# Substitutions in a minibinder against a Legionella cAMP/cGMP-dependent protein kinase

The starting design was a three-helix minibinder of 71 residues, set against a mostly helical surface of a cAMP/cGMP-dependent protein kinase from Legionella. All structures and outcomes described here were computed, and none was tested by experiment.

Target sequence: MNKADLHNCVLFKGIDEKYIDDFLENCEEVELPEGEFLFHQNEIGDSMYIVEQGELQIILDQNSTDSNPQEEQVIGVLKSGALFGELCVFGQLKRAASIRALVDCRLLKIEGEDFRIRIYSKDLDALLICYNIAKLLSQRFITLLSLRPSLNM

Starting design: SEEKLFESFKELQKLAEKSPSENLKEIVKALGDFIKDAQENNFSEEEKKILFGALLIFALAFIALVKAFLQ

Co-folded model of the target and the binder:
């Protein structure tokens, strides 16, 4: 996937191409080798990410205090174009899950503080992107809830 | 719409109080602080529709998530 393919992702729906270019140019590129963790559950985070290339696992570590690795629970997969870490829109927060690369990944990093500064500067594209982030999070929650293991409830 | 946001956020706060998750409580506090800061900013009506609309969607998404866990 290249940056032109990212222009068509849901995150940028309704946003002028010039602003998408500016947004993407200001992102830091991060390389994450296969098998490596980007961050662990309960770490403090201040950035969100777009998957430019690759696939990553979303992992919950049950009993995460020096926990037994066999208690890892994969709850989802992130593919090219996906956004994650978006809760940092509200500020520095503990990561809700661990993120591990399934293959070599290239990510675009967005600093939460920088994004919030654009919102309070009344940058229209940042406001619209924030709106799209909210919709993507809502859709992710619906998907995750529909994938919960059934307990005959 | 701003009234719906505050009503939804109050519901979310109440649900979060019932949850054993400290992470959820921190997220809800951070959302509340963000809403307060946004209110204190001098946004135009057009900007408020976009931003407070986004915040309402966040609140409703978390309400749905928390209700699923509390059953």
């Amino acid at each position: 996937m290249n940056k032109a393919d990212l222009h068509n992702c849901v995150l940028f729906k309704g946003i002028d191409e010039k602003y998408i270019d500016d947004f993407l140019e200001n992102c830091e590129e991060v390389e994450l080798p296969e098998g490596e963790f980007l961050f662990h559950q309960n770490e403090i985070g201040d950035s969100m990410y777009i998957v430019e290339q690759g696939e990553l696992q979303i992992i919950l570590d049950q009993n995460s205090t020096d926990s037994n690795p066999q208690e890892e629970q994969v709850i989802g997969v992130l593919k090219s174009g996906a956004l994650f870490g978006e809760l940092c829109v509200f500020g520095q927060l503990k990561r809700a899950a661990s993120i591990r690369a399934l293959v070599d990944c290239r990510l675009l990093k967005i600093e939460g503080e920088d994004f919030r500064i654009r919102i309070y500067s009344k940058d229209l594209d940042a406001l619209l992107i924030c709106y799209n982030i909210a919709k993507l999070l809502s859709q992710r929650f619906i998907t995750l809830l529909s994938l919960r293991p059934s307990l005959n409830m | 719409s701003e009234e719906k946001l505050f009503e939804s956020f109050k519901e979310l706060q109440k649900l979060a109080e019932k949850s054993p998750s400290e992470n959820l409580k921190e997220i809800v506090k951070a959302l509340g602080d963000f809403i307060k800061d946004a209110q204190e900013n001098n946004f135009s009506e057009e900007e408020k529709k976009i931003l407070f609309g986004a915040l309402l969607i966040f609140a409703l998404a978390f309400i749905a998530l928390v209700k699923a866990f509390l059953q």

The binder's third helix ran along the target from Leu127 to Leu145, with binder residues Phe58 and Phe62 among hydrophobic side chains. Its second helix covered target Phe90, Leu93 and Tyr120, and the loop between these helices met target Ile119, Tyr120 and Lys122. Each candidate was made from, and compared with, the best design so far, called the template.

## Leucine 65 to alanine

Leu65, late in the binder's third helix, rested against target Phe141 and Leu145. With alanine there, the candidate was predicted to bind worse. Ala65 reached only Phe141, and binder Ile27 lost target Leu87 and Leu93. A methyl group was probably too short to cover this hydrophobic patch.

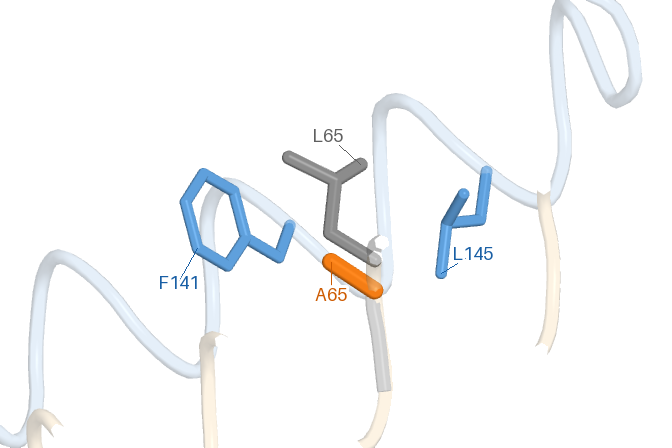
Leucine 65 to alanine, with the old side chain in gray, the new one in orange, and target Phe141 and Leu145 in blue. Throughout, dashed lines are the polar contacts of just the one model drawn; only those that persist from model to model count as bonds in the text.

## Alanine 61 to leucine

One turn earlier, binder Ala61 sat against target Ser138 and Phe141. Predicted binding was far worse with leucine. Leu61 touched target Leu137 and Phe141, but the neighboring binder Phe62 lost both. Although contacts formed elsewhere, the extra bulk seems to have displaced a useful aromatic ring.

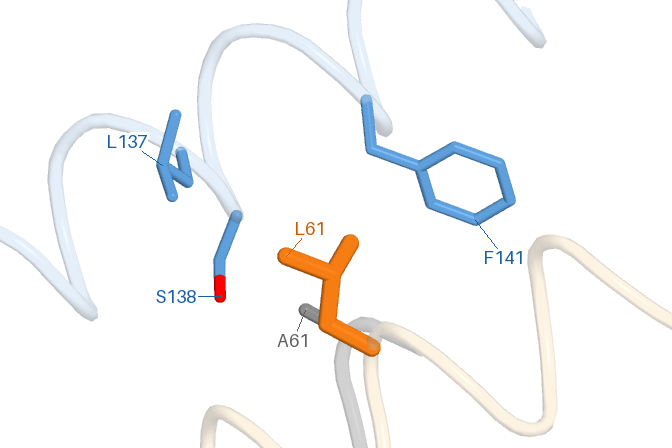
Alanine 61 to leucine, beside target Leu137, Ser138 and Phe141.

## Glycine 53 to tryptophan

Gly53, in the binder's third helix, only grazed target Tyr131. The tryptophan candidate was predicted to bind far worse and could not be placed reliably on the target. There may have been no room for an indole ring so near Tyr131.

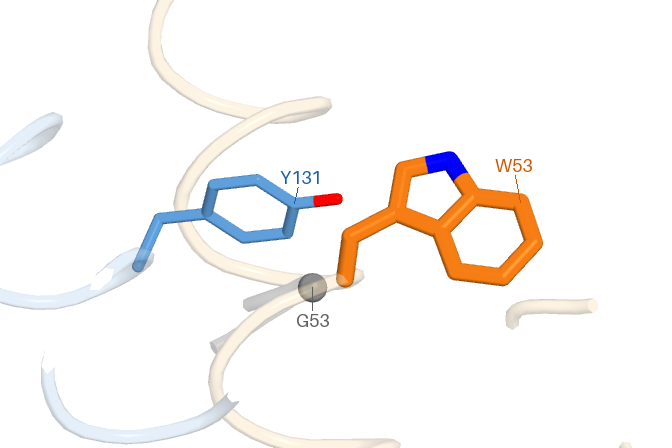
Glycine 53 to tryptophan, with target Tyr131.

## Asparagine 23 to threonine, alanine 54 to tryptophan and alanine 61 to threonine

Asn23 of the binder's second helix lightly touched target Asn42 and Lys94. On the third helix, Ala54 met target Cys130 and Tyr131, and Ala61 met target Ser138 and Phe141. Together, the substitutions made predicted binding far worse, leaving no dependable pose. Crowding by Trp54 was a plausible cause, though its effect was not isolated.

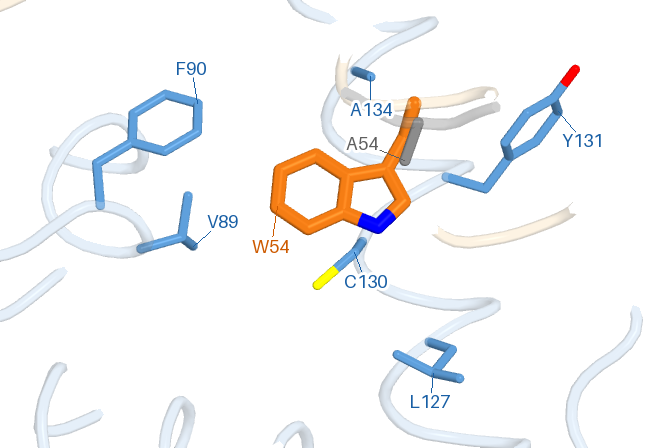
Alanine 54 to tryptophan, among target residues including Phe90, Cys130 and Tyr131.

## Alanine 38 to valine, alanine 54 to phenylalanine and alanine 61 to histidine

Binder Ala38, in the second helix, brushed target Tyr120, while Ala54 and Ala61 faced the target around Cys130 and Ser138, respectively. This candidate was also predicted to bind far worse.

Val38 had no consistent contact, His61 kept target Ser138 and Phe141, and Phe54 reached target Val89, Phe90, Cys130, Ile133 and Ala134. Other contacts shifted, with binder Ile57 losing target Lys135. The two rings may have disturbed the seating of the helix, but no single substitution could be blamed.

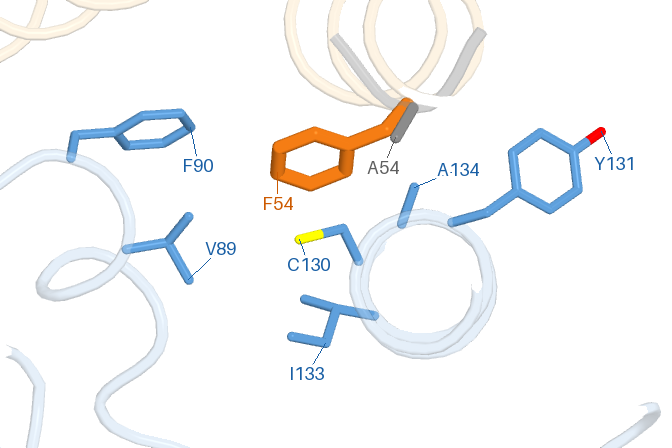
Alanine 54 to phenylalanine, with target Val89, Phe90, Cys130, Tyr131, Ile133 and Ala134.

## Phenylalanine 6 to valine

Phe6 lay in the binder's first helix and made no lasting contact with the target. The valine candidate was predicted to bind better, and it replaced the starting design as the template. Val6 had no regular partner on the target either, so the contacts did not explain the gain.

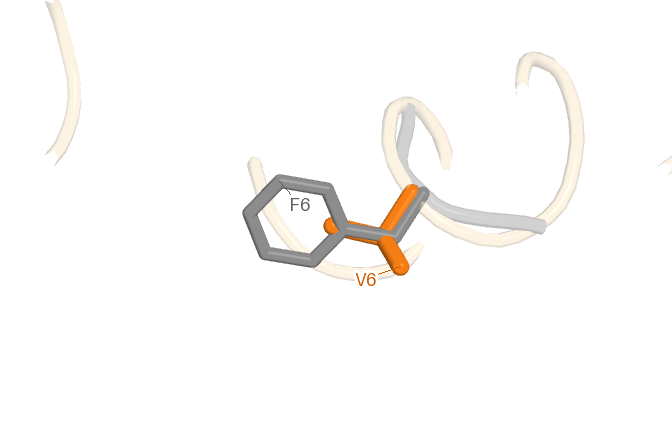
Phenylalanine 6 to valine, with no target residue near enough to draw.

## Glutamate 26 to leucine

On the binder's second helix, Glu26 skimmed target Leu93 and Lys94. Leucine gave far worse predicted binding. It only brushed Leu93, and although binder Glu22 and Asn23 engaged Lys94, binder Ala30, Asn41 and Phe43 lost target Leu93, Tyr120 and Ile119, respectively. An acidic side chain may have suited this edge position near a lysine better than a hydrophobic one.

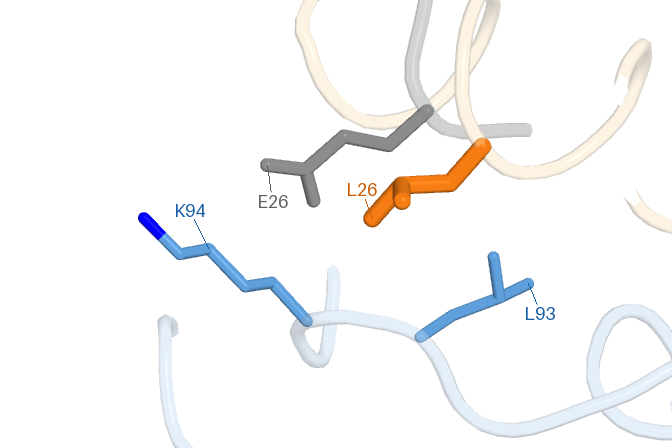
Glutamate 26 to leucine, next to target Leu93 and Lys94.

## Alanine 68 to tyrosine

In the template, Ala68 near the binder's C-terminus made glancing contact with target Leu145, Ser150, Leu151 and Met153. The candidate was predicted to bind worse. Tyr68 lay against target Leu145 and Pro149 and hydrogen-bonded to the Pro149 backbone, so the contacts offered no clear reason for the decline.

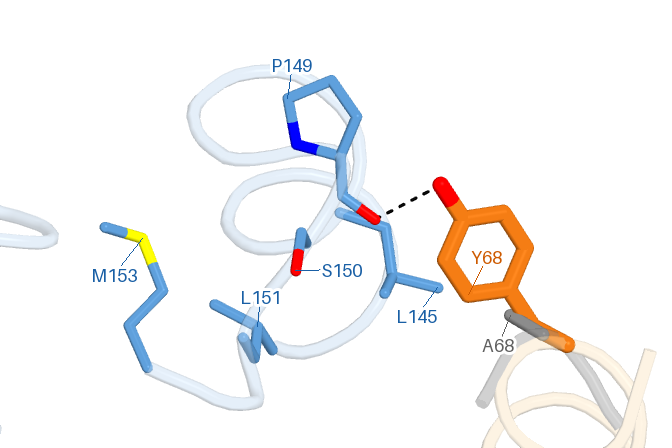
Alanine 68 to tyrosine, with target Leu145, Pro149, Ser150, Leu151 and Met153.

## Leucine 65 to asparagine

Binder Leu65 leaned on target Phe141 in this template. With asparagine, the design was predicted to bind far worse. Asn65 left Phe141 and merely grazed target Leu147, while binder Phe34 lost target Tyr120. A polar amide was probably a poor match for the nonpolar surface that leucine had covered.

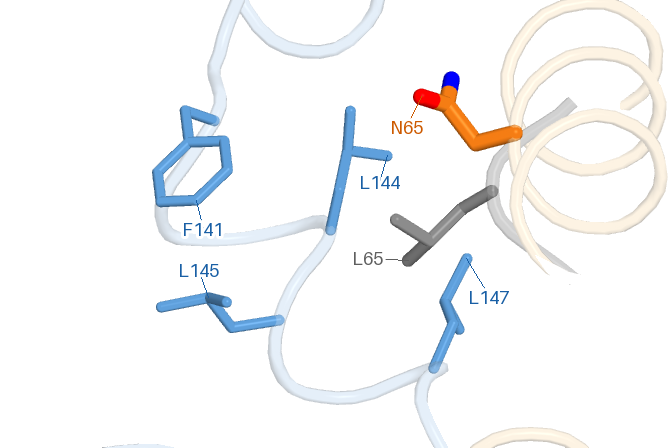
Leucine 65 to asparagine, near target Phe141, Leu144, Leu145 and Leu147.

## Leucine 31 to methionine

Leu31, midway along the binder's second helix, contacted target Phe90. Methionine improved predicted binding and joined Val6 in the template. Met31 had the same partner, so any explanation is tentative: its flexible, sulfur-containing chain may have fitted the aromatic ring more comfortably than branched leucine.

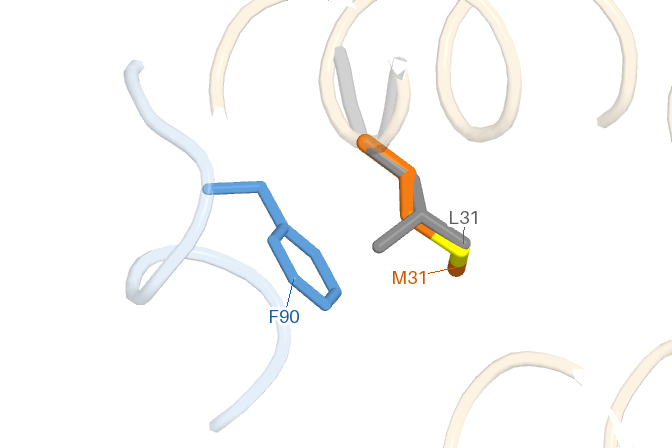
Leucine 31 to methionine, beside target Phe90.

## Alanine 38 to leucine, leucine 51 to glutamine and glutamine 71 to histidine

Binder Ala38 was just within reach of target Tyr120, Leu51 on the third helix met target Ile119 and Leu127, and the terminal Gln71 had no stable contact. The combination was predicted to bind far worse, and its placement was uncertain. Putting polar glutamine against two hydrophobic residues was a likely cause, although the other substitutions could have contributed.

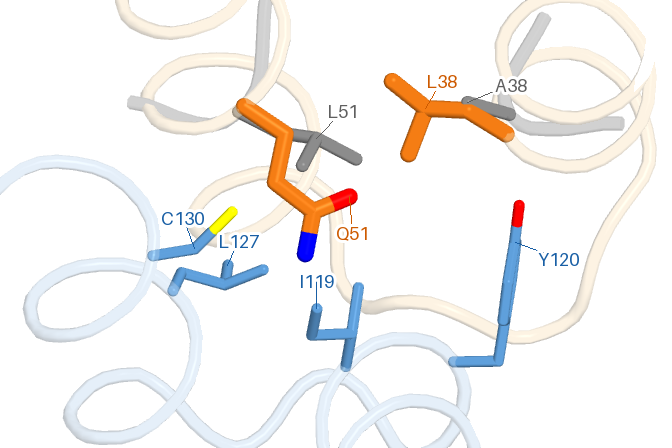
Leucine 51 to glutamine and alanine 38 to leucine, overlaid on the template's pose with target Ile119, Tyr120, Leu127 and Cys130.

## Phenylalanine 43 to lysine

From the binder's loop, Phe43 nestled against target Ile119, Tyr120 and Lys122. Predicted binding became far worse with lysine, and no trustworthy pose emerged. The substitution probably removed a hydrophobic anchor while bringing a positive charge close to Lys122.

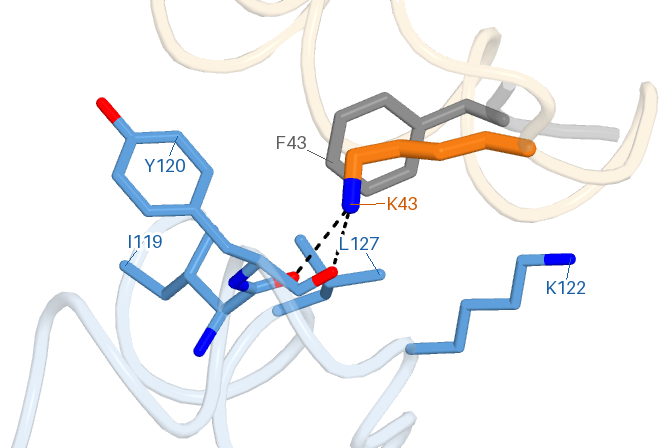
Phenylalanine 43 to lysine, with target Ile119, Tyr120, Lys122 and Leu127.

## Leucine 65 to threonine

Here binder Leu65 spanned target Phe141 and Leu145. The threonine candidate was predicted to bind far worse. Thr65 held no persistent contact, and binder Asn23 lost a hydrogen bond to target Asn42. Taken with alanine and asparagine, this suggested that the position needed both length and hydrophobicity.

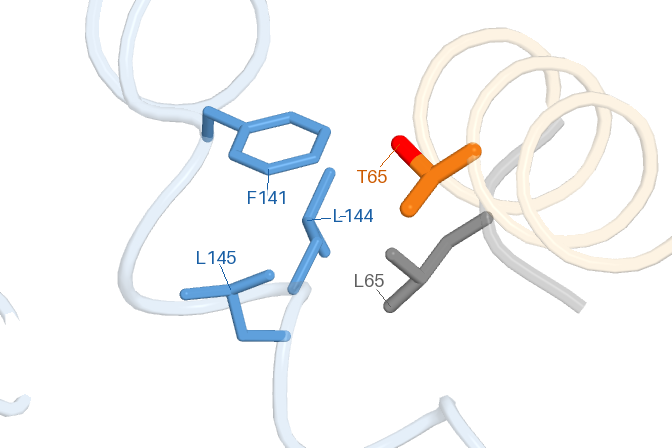
Leucine 65 to threonine, near target Phe141, Leu144 and Leu145.

## Phenylalanine 34 to methionine, phenylalanine 43 to tryptophan and isoleucine 50 to arginine

Phe34, on the binder's second helix, touched target Val89, Phe90, Arg116, Ile119 and Tyr120, with a backbone hydrogen bond to Tyr120. Phe43 in the loop met target Ile119, Tyr120 and Lys122, and Ile50 on the third helix met target Leu127 and Leu128. This candidate was predicted to bind better, and all three substitutions entered the template.

Met34 kept target Phe90 and Tyr120. Trp43 retained Ile119 and Lys122 and exchanged Tyr120 for Leu127. Arg50 kept both leucines, added target Leu124 and hydrogen-bonded to its backbone. Binder Asn23 moved from target Asn42 to Leu93 and Lys94, while binder Ala30 and Asn41 lost their contacts with Leu93 and Tyr120, respectively. The broader indole may have helped, as may arginine's pairing of a nonpolar stem with a polar tip, but their contributions could not be separated.

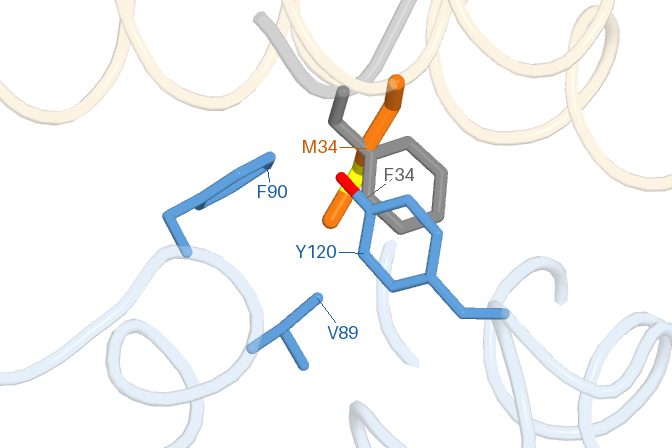
Phenylalanine 34 to methionine, with the old binder laid onto the new pose beside target Val89, Phe90 and Tyr120.

## Tryptophan 43 to tyrosine

Trp43 in the binder's loop contacted target Ile119, Lys122 and Leu127. With tyrosine, the candidate was predicted to bind far worse and had no reliable placement. Since phenylalanine had served in earlier templates, the hydroxyl may have been unwelcome in this largely nonpolar spot. A smaller ring might also have been insufficient alongside Met34 and Arg50.

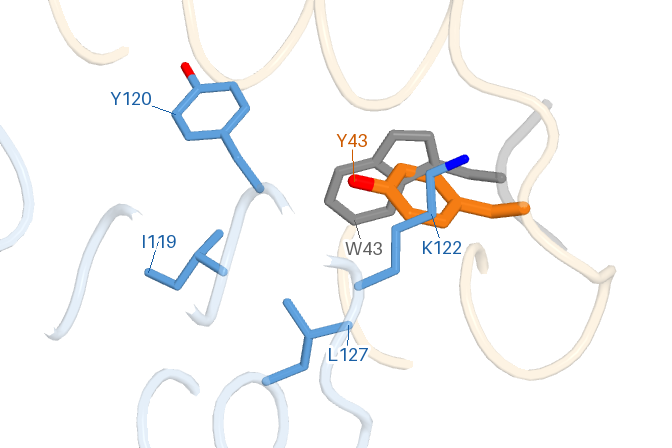
Tryptophan 43 to tyrosine, overlaid on the template's pose with target Ile119, Tyr120, Lys122 and Leu127.

## Asparagine 42 to isoleucine

The binder's Asn42, in the same loop, hydrogen-bonded through its backbone to target Lys122. Isoleucine made predicted binding worse. That bond survived, but binder Asn41 lost its own backbone bond to Lys122, and Met34 lost target Phe90 and Tyr120. A beta-branched residue may have strained a turn that asparagine adopted easily.

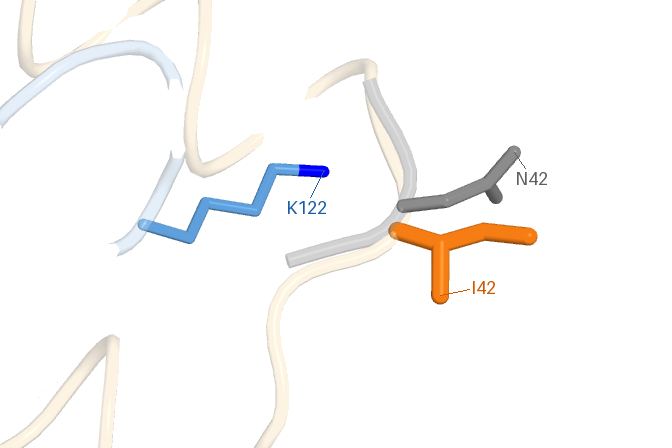
Asparagine 42 to isoleucine, with target Lys122.

## Aspartate 33 to tryptophan

Asp33, on the binder's second helix, had only marginal contact with target Tyr120. The candidate was predicted to bind worse. Trp33 remained just as marginal, and binder Met34 lost Tyr120, suggesting that the ring disturbed its neighbor without adding useful packing.

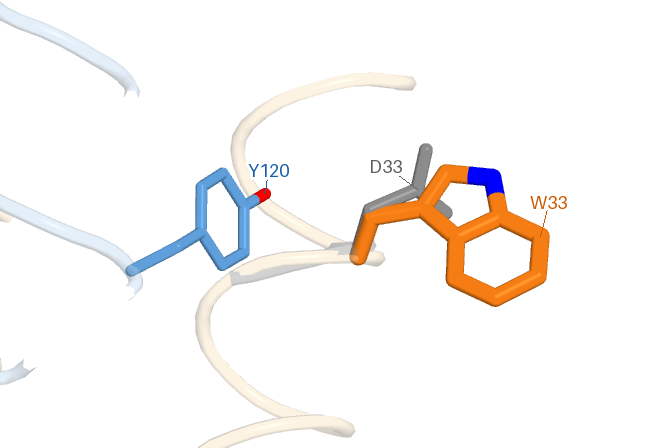
Aspartate 33 to tryptophan, beside target Tyr120.

## The resulting design

The best design carried phenylalanine 6 to valine, leucine 31 to methionine, phenylalanine 34 to methionine, phenylalanine 43 to tryptophan and isoleucine 50 to arginine. It was predicted to bind far better than the starting design, and its interface was modelled with confidence.

Final sequence: SEEKLVESFKELQKLAEKSPSENLKEIVKAMGDMIKDAQENNWSEEEKKRLFGALLIFALAFIALVKAFLQ

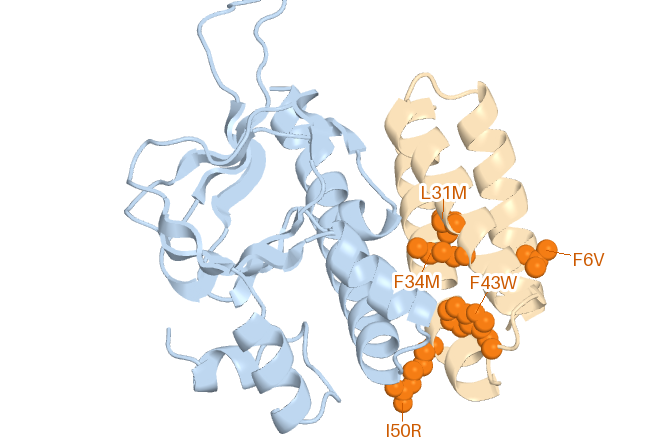
The whole final complex, with the target in pale blue, the binder in pale orange and the substituted side chains as orange spheres.

## What this target wanted from a binder

The predictions favored a hydrophobic face on the binder's third helix. Ile57, Phe58 and Phe62, which were never varied, covered the target from Tyr131 to Phe141. Position 65 did best with leucine against target Phe141 and Leu145, and shorter or polar replacements fared worse. Gly53, Ala54 and Ala61 appeared to need to stay small, while Leu51 appeared to need to stay nonpolar, although positions 51 and 54 were changed only in combinations.

Around target Phe90, the predictions favored methionine over leucine at binder position 31. In the loop, they favored phenylalanine or tryptophan at 43 against target Ile119, and asparagine at 42, with backbone hydrogen bonds to target Lys122. Met34, Trp43 and Arg50 were supported as a set, and Val6 helped from outside the interface. The predictions argued against lysine or tyrosine at 43, isoleucine at 42, and large hydrophobic or aromatic replacements at the edge positions 26, 33 and 68, even where these added contacts.